# Mutating a nanobody against a bacterial PqqD family protein

Target, a PqqD family protein: MIHPFTFRVSVAPDVLFQVMGEEAVMLNLKTELYLGLDAMGTRMWLLLTESPSIQLAYDSLLEEYDVEPARLERELNEFIDKLLEQSLIELGPGELSTSGMPR

Starting nanobody: EVQLVESGGGVVQPGGSLRLSCAASGFTLSDYDMYWYRQAAGIERELIARIGRHGKINYVDSVKGRFTISRDNSENTMYLQMNSLRAEDTGLYYCAKSPGYRGHMLYDLIWGQGTLVTVSS

The two are predicted to dock like this:
Amino acid sequence: MIHPFTFRVSVAPDVLFQVMGEEAVMLNLKTELYLGLDAMGTRMWLLLTESPSIQLAYDSLLEEYDVEPARLERELNEFIDKLLEQSLIELGPGELSTSGMPR
Amino acid sequence: EVQLVESGGGVVQPGGSLRLSCAASGFTLSDYDMYWYRQAAGIERELIARIGRHGKINYVDSVKGRFTISRDNSENTMYLQMNSLRAEDTGLYYCAKSPGYRGHMLYDLIWGQGTLVTVSS
């Protein structure tokens, strides 16, 4: 699925996350699933969950890795799909929304 | 067929030592990130140690300095040397395997059946 990059990613409730070197492990307490993240998955997770929008996470990843922009976009969307499938994250409108009061 | 078989658990006094083994079959252990977890009664499994396919080793703070992870590629076996054992180390010890290099950024761990370690006086 293609997700709007203006959206932000939040960690779902009851998810434990632990970095081990450049990689990480996770436990979803609701599903009781133990999951691993490789180095790229760990970096994507950290940037997604710590950035105000998917776009800012994408921009940081593009600067950090020598990767084709279209490929990174596909891989990031696929990663987000997997995180949603496993109930590890929630999506919502980004913090930079301009839905202020009309004048 | 991928299998992980833990062994070496038993009953030991506090301050004692045990060496756990994780014999792998159906895959080459050194191609994968490998993990030791433990589970005390009534709680979730706790990660304790990791050895990556590139040789990086990591421990959680609670076992650092007391436990040593290693592997013997000729025997396709991973080990956990446990020294200075404490009552709180009692539990079922599992080895676990990542699915490997196939570009799986997020993956389920593959588990053995566990070996019981009891630390009691």

The site centres on target strands that carry Met20, Glu23, Val25 and the stretch from Leu33 to Leu37. Beside them lie the loop residue Asp38 and a helical surface that includes Met40, Gly41, Met44, Phe79 and Lys82. The nanobody's third complementarity-determining region (CDR3) runs along this site, with its Met105, Tyr107 and Leu109 making backbone-to-backbone hydrogen bonds to target Asp38, Gly36 and Tyr34, respectively. CDR2 and framework residues cover target Met20, and the framework also meets target Val25 and Tyr34.

Residues are numbered sequentially along each chain, without an antibody numbering scheme. Nothing here is measured in a laboratory: all structures and outcomes are computed predictions. Each mutant is made from, and compared with, the best design so far, called the incumbent.

## Met105Leu

Met105Leu in CDR3 leaves predicted binding essentially unchanged, so the incumbent stays. Leucine keeps the backbone bond to target Asp38, though it no longer packs against that residue, and still meets target Met40, Gly41, Met44 and Phe79. Either hydrophobic side chain seems to suit this largely nonpolar patch.

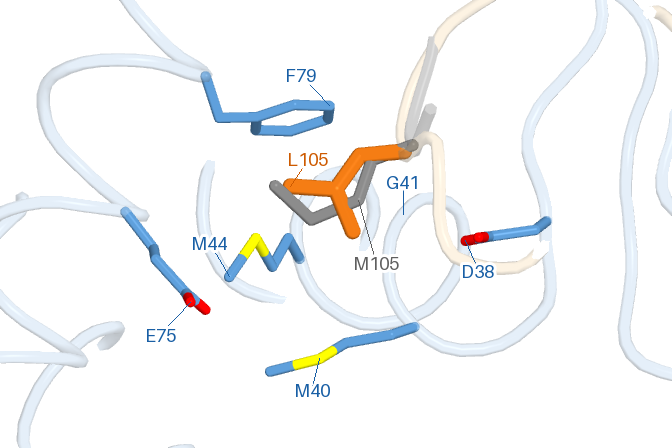
Met105Leu is shown with the old side chain in gray, the new one in orange, and target residues including Asp38, Met40, Met44 and Phe79 in blue. Here and below, any dashes link polar atoms that lie close in one sampled model; some don't hold up in repeat predictions, and the text doesn't count them.

## Met105Thr/Tyr107Trp

With Met105Thr/Tyr107Trp, predicted affinity decreases sharply, and the pair is dropped. The original residues cover the target's helical patch and its Gly36 and Leu37, but the mutant cannot be placed reliably. Threonine may be too small and polar, or tryptophan too bulky; this mutant cannot separate the two effects.

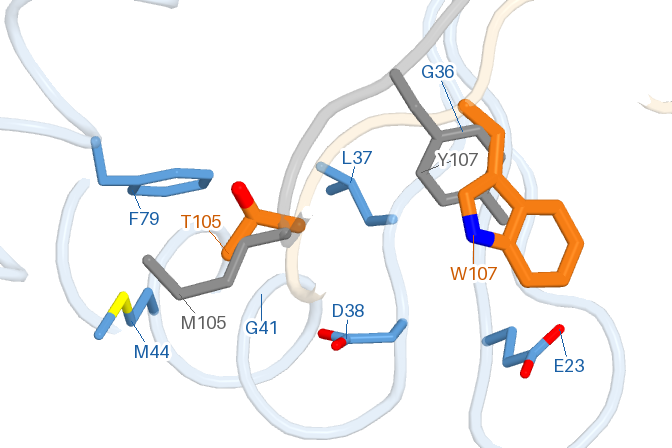
Met105Thr/Tyr107Trp is shown with target Gly36, Leu37, Asp38, Met44 and Phe79.

## Asp108Glu

Asp108Glu in CDR3 is predicted to improve binding and enters the incumbent. Aspartate only grazes target Tyr34 and Leu35, whereas glutamate rests against Leu35, which binder Leu106 ceases to contact. The extra methylene probably supplies useful reach while preserving the charge.

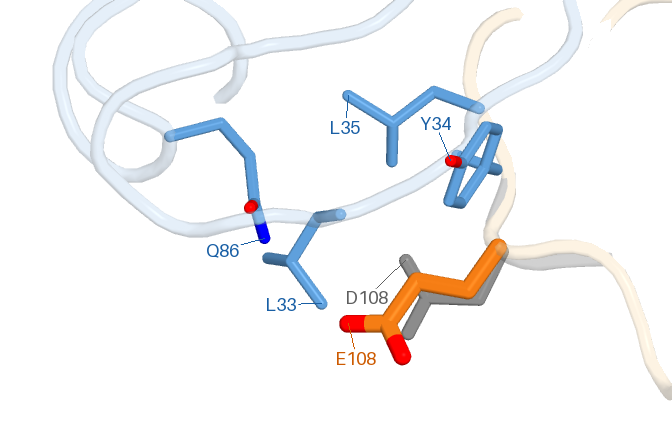
Asp108Glu appears beside target Leu33, Tyr34, Leu35 and Gln86.

## Tyr107Thr

Tyr107Thr is expected to hurt and is not kept. Threonine preserves the backbone bond to target Gly36 but loses the ring's packing against Gly36 and Leu37. Elsewhere, target Glu23 loses its salt bridge to binder Arg50 and gains contacts with binder Asp33 and Tyr35, while binder Pro99 reaches target Gly36. These adjustments apparently cannot replace the ring.

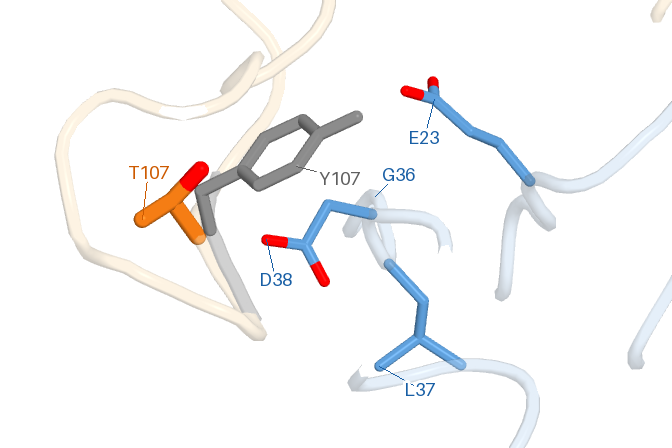
Tyr107Thr is drawn with target Glu23, Gly36, Leu37 and Asp38.

## Leu106Glu

Predicted binding is reduced by Leu106Glu, and the incumbent stands. Leucine lies against target Leu37, Lys82 and Leu88; glutamate instead contacts target Gly36 and bonds to its backbone. The nanobody shifts, bringing its Tyr101 onto target Glu23, Leu37 and Asp38 while its Met105 leaves target Asp38 and Met40. A carboxylate is probably a poor match for leucine's greasy surroundings.

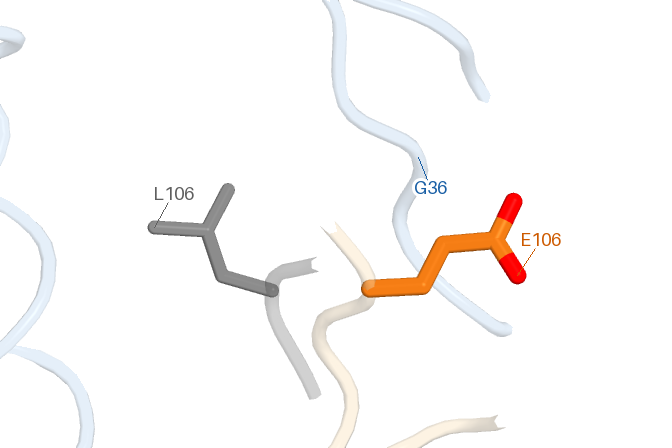
Leu106Glu is shown near target Gly36, with the old binder superimposed on the new pose.

## Arg50Trp

Arg50Trp in CDR2 is predicted to impair binding and is set aside. Tryptophan retains contact with target Met20 but cannot form arginine's salt bridge to target Glu23. Binder Tyr37 and Leu109 also stop packing against target Tyr34, although binder Leu106 regains target Leu35. The bulky indole may disturb the surrounding fit, so the lost charge need not be the cause.

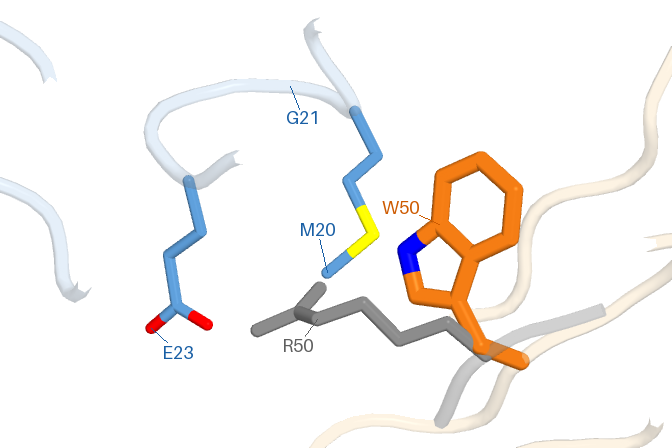
Arg50Trp appears with target Met20, Gly21 and Glu23.

## Leu109Tyr

Leu109Tyr causes a large decrease in predicted affinity and is discarded. Leucine both packs against target Tyr34 and bonds to its backbone. The mutant has no dependable modelled pose, so it is only an inference that the larger ring crowds this end of the CDR3 pairing.

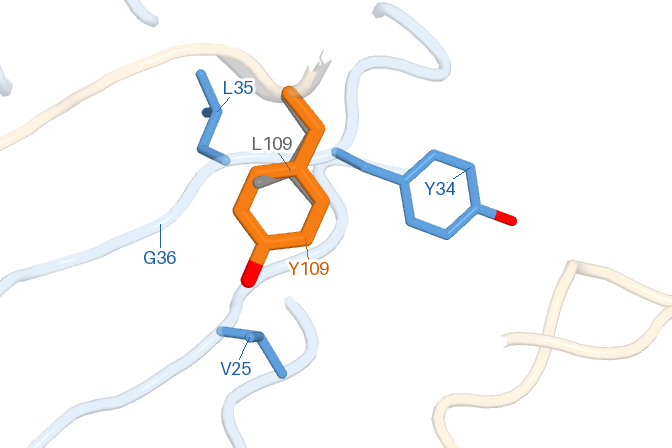
Leu109Tyr is drawn with target Val25, Tyr34, Leu35 and Gly36.

## His104Phe/Tyr107Gly

Together, His104Phe/Tyr107Gly are expected to hurt severely, and neither is retained. In the incumbent, His104 hardly reaches target Asp38, while Tyr107 covers target Gly36 and Leu37. The mutant's placement is uncertain. Glycine removes the ring and may loosen the loop, but phenylalanine could also contribute.

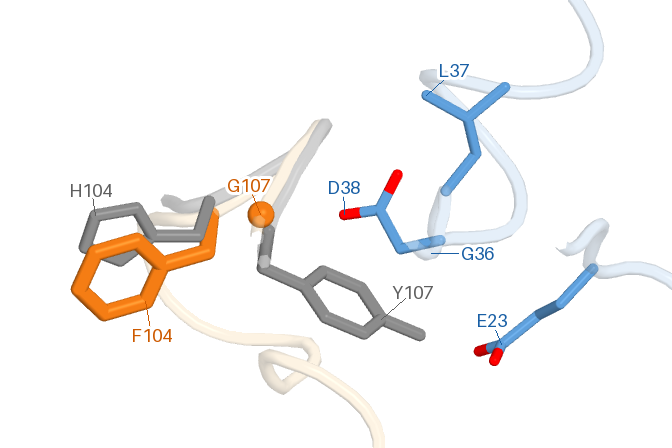
His104Phe/Tyr107Gly is shown with target Glu23, Gly36, Leu37 and Asp38.

## His54Asp

Predicted affinity increases with His54Asp in CDR2, and this mutant becomes the incumbent. Neither histidine nor aspartate touches the target consistently, so the contacts do not explain the gain.

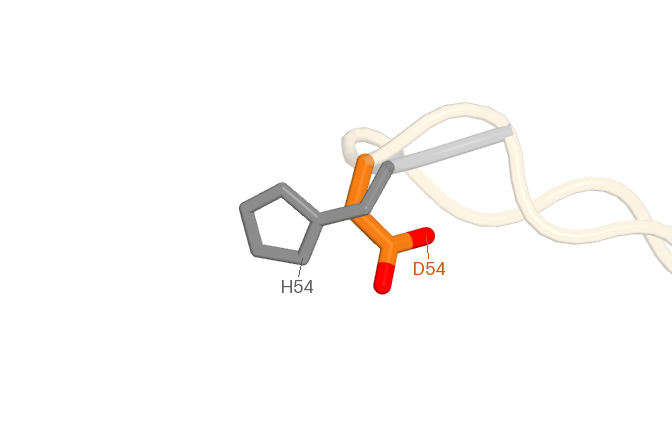
His54Asp is shown with no target residue close enough to draw.

## Asn58Ser

Asn58Ser, also in CDR2, reduces predicted binding, so asparagine stays. Both residues lie against target Met20. The shorter serine might cover it less well, but the contacts reveal no clear difference.

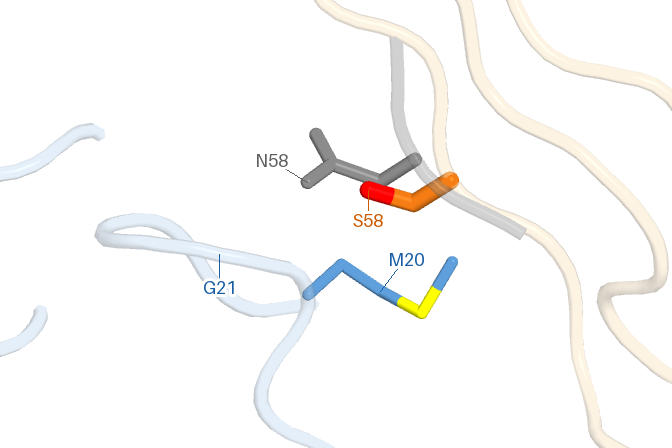
Asn58Ser appears beside target Met20 and Gly21.

## Tyr107Val/Glu108Val

The double mutation Tyr107Val/Glu108Val is predicted to impair binding greatly and is rejected. Binder position 107 loses its backbone bond to target Gly36 and its packing on Gly36 and Leu37. Position 108, which in the incumbent meets target Leu33 and Leu35, also loses its hold. Both valines merely brush the strand, suggesting that these short, branched side chains fit it poorly.

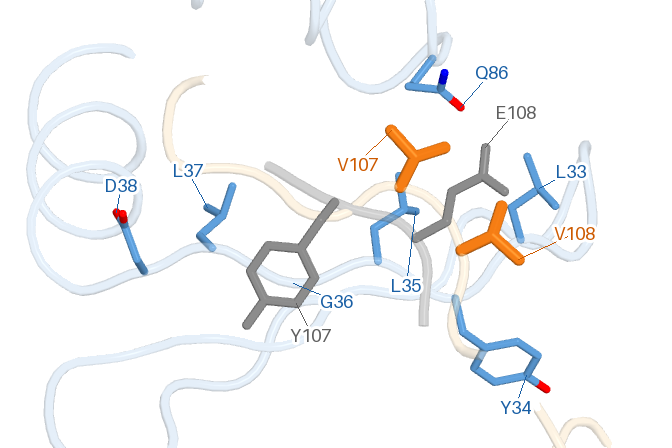
Tyr107Val/Glu108Val is drawn with target Leu33 through Asp38 and Gln86.

## Tyr107Val

Tyr107Val alone also decreases predicted affinity sharply, leaving the incumbent in place. Valine meets target Leu35 and Gln86 instead of Gly36 and Leu37. As with Leu106Glu, the pose shifts: binder Tyr101 moves in, and binder Met105 loses target Asp38 and Met40. This mutation therefore suffices for a large loss without any change at 108, perhaps because the ring holds CDR3 in register.

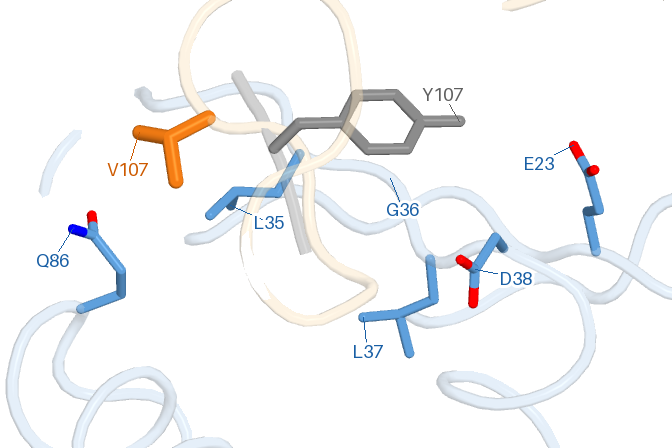
Tyr107Val is shown with target residues including Leu35, Gly36, Leu37 and Gln86.

## Tyr107Trp

Predicted binding is greatly reduced by Tyr107Trp, which is not carried forward. Like tyrosine, tryptophan bonds to the backbone of target Gly36 and covers Gly36 and Leu37, but neighbouring binder Glu108 loses target Leu35. The larger ring may strain the local fit, although the contacts alone do not account for so large an effect.

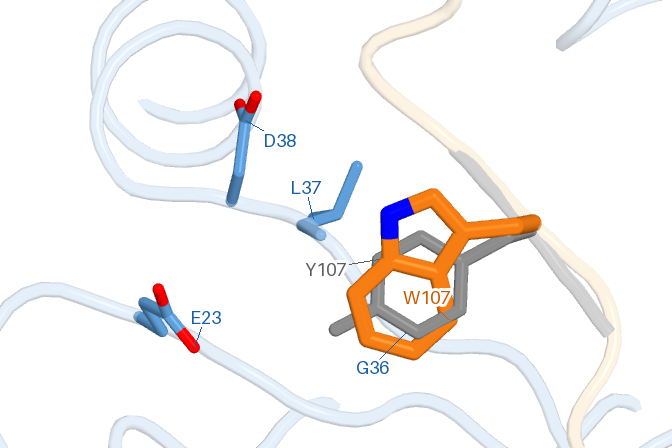
Tyr107Trp appears with target Glu23, Gly36, Leu37 and Asp38.

## Glu108Phe

Glu108Phe is expected to hurt, so glutamate remains. Phenylalanine keeps the contacts with target Leu33 and Leu35 and adds target Gln86, showing that wider contact need not mean a better design. Taken with Asp108Glu, this suggests that the position benefits from reach combined with flexibility or negative charge.

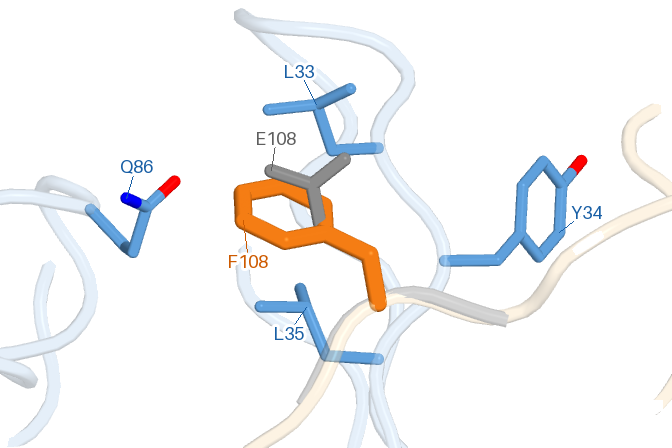
Glu108Phe is drawn with target Leu33, Tyr34, Leu35 and Gln86.

## Asp33Thr

Asp33Thr in CDR1 improves predicted binding and joins the incumbent. Aspartate places a negative charge near target Glu23, whereas the neutral threonine makes only glancing contact. Relief of repulsion is the likely benefit. Binder Val60 also gains contact with target Met20, and binder Leu109 with target Leu35.

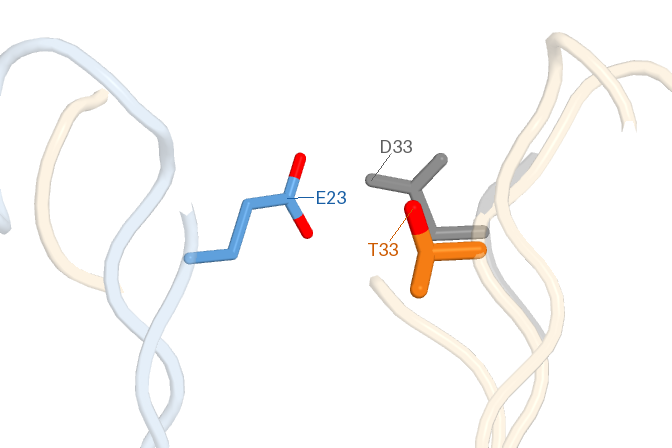
Asp33Thr is shown near target Glu23.

## Leu106Ser

With Leu106Ser, predicted affinity decreases, and leucine is retained. Serine gives up packing against target Leu35, Leu37, Lys82 and Leu88 and makes a backbone bond to target Gly36. The nanobody again shifts, engaging its Tyr101 and drawing its Met105 away from target Asp38 and Met40. Because serine and glutamate behave alike, lost hydrophobic packing is a likelier cause than charge alone.

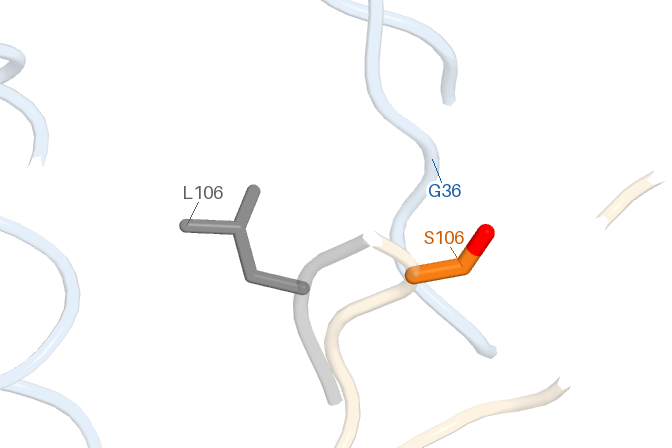
Leu106Ser appears near target Gly36, with the old binder overlaid on the new pose.

## Arg50Leu/Tyr107Phe

Arg50Leu/Tyr107Phe is expected to help, and both mutations pass into the incumbent. Leucine keeps contact with target Met20 but gives up the salt bridge to target Glu23, which now packs against binder Thr33 and hydrogen-bonds to it. Phenylalanine preserves tyrosine's backbone bond and packing and adds contact with target Asp38. The salt bridge and the tyrosine hydroxyl thus appear dispensable in this setting, although neither mutation can be credited separately.

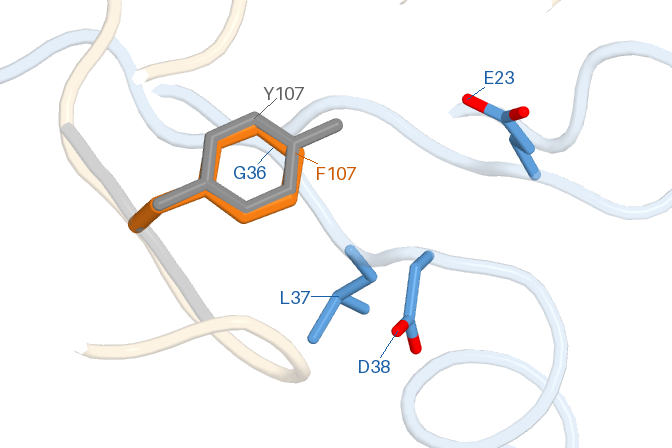
Tyr107Phe is shown with target Glu23, Gly36, Leu37 and Asp38.

## Phe107Met

Phe107Met is predicted to impair binding severely and is dropped. Methionine only skims target Tyr34, Leu35 and Gly36, losing the ring's packing and the backbone bond to Gly36. Binder Met105 also loses its bond to target Asp38, and binder Glu108 its contact with target Leu35. Hydrophobicity without a flat ring appears insufficient.

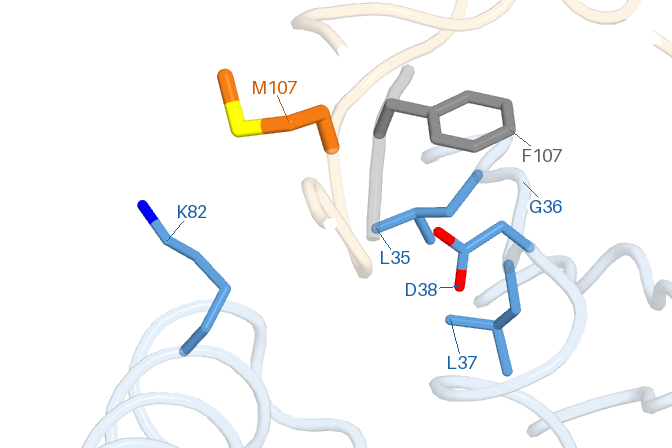
Phe107Met is drawn with target Leu35 through Asp38 and Lys82.

## Phe107Lys

Predicted affinity decreases steeply with Phe107Lys, so phenylalanine stays. Lysine loses the backbone bond to target Gly36 and the packing from Gly36 to Asp38, scarcely touching the strand. Glycine leaves the target backbone exposed here, and a flexible, charged chain probably covers it less well than a ring does.

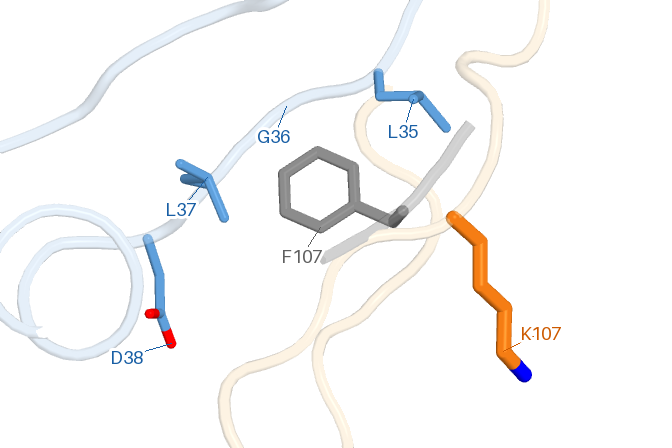
Phe107Lys appears with target Leu35, Gly36, Leu37 and Asp38.

## Asp33Thr/Arg50Leu/His54Asp/Tyr107Phe/Asp108Glu

The best design overall carries these five mutations. Its predicted binding is greatly improved over that of the starting nanobody, and its interface is modelled with confidence.

Final nanobody: EVQLVESGGGVVQPGGSLRLSCAASGFTLSDYTMYWYRQAAGIERELIALIGRDGKINYVDSVKGRFTISRDNSENTMYLQMNSLRAEDTGLYYCAKSPGYRGHMLFELIWGQGTLVTVSS

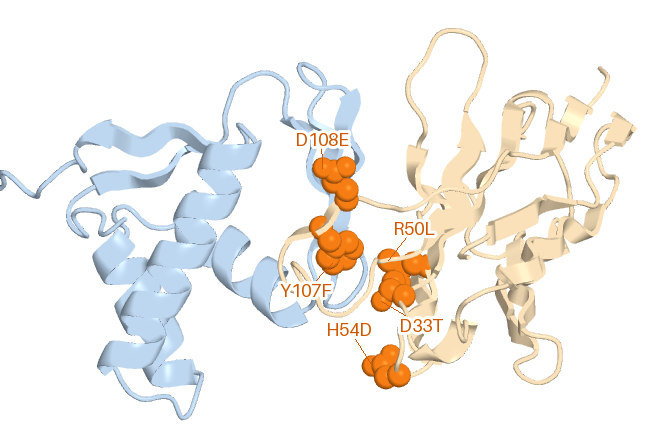
The final complex is shown with the target in pale blue, the binder in pale orange, and side chains that differ from the start as orange spheres.

## What this target wants from a binder

The predictions favor a CDR3 whose positions 105, 107 and 109 pair with the backbone of target Asp38, Gly36 and Tyr34. Binder position 107 calls for phenylalanine or tyrosine, as smaller, more flexible and larger replacements all fare worse. Methionine or leucine suits 105, against the helical patch. Leucine is preferred to polar residues at 106 and to tyrosine at 109, and glutamate is preferred to aspartate or phenylalanine at 108.

Outside CDR3, the favored binder has a neutral threonine at 33, avoiding a like charge beside target Glu23. It covers target Met20 with Asn58 and with Leu50, a residue tested only alongside Phe107, and keeps its framework against target Val25 and Tyr34. Aspartate is favored at binder position 54 for reasons the contacts leave open. The predictions argue against tryptophan at 50, serine at 58 and any change that pulls CDR3 out of register with the target strand.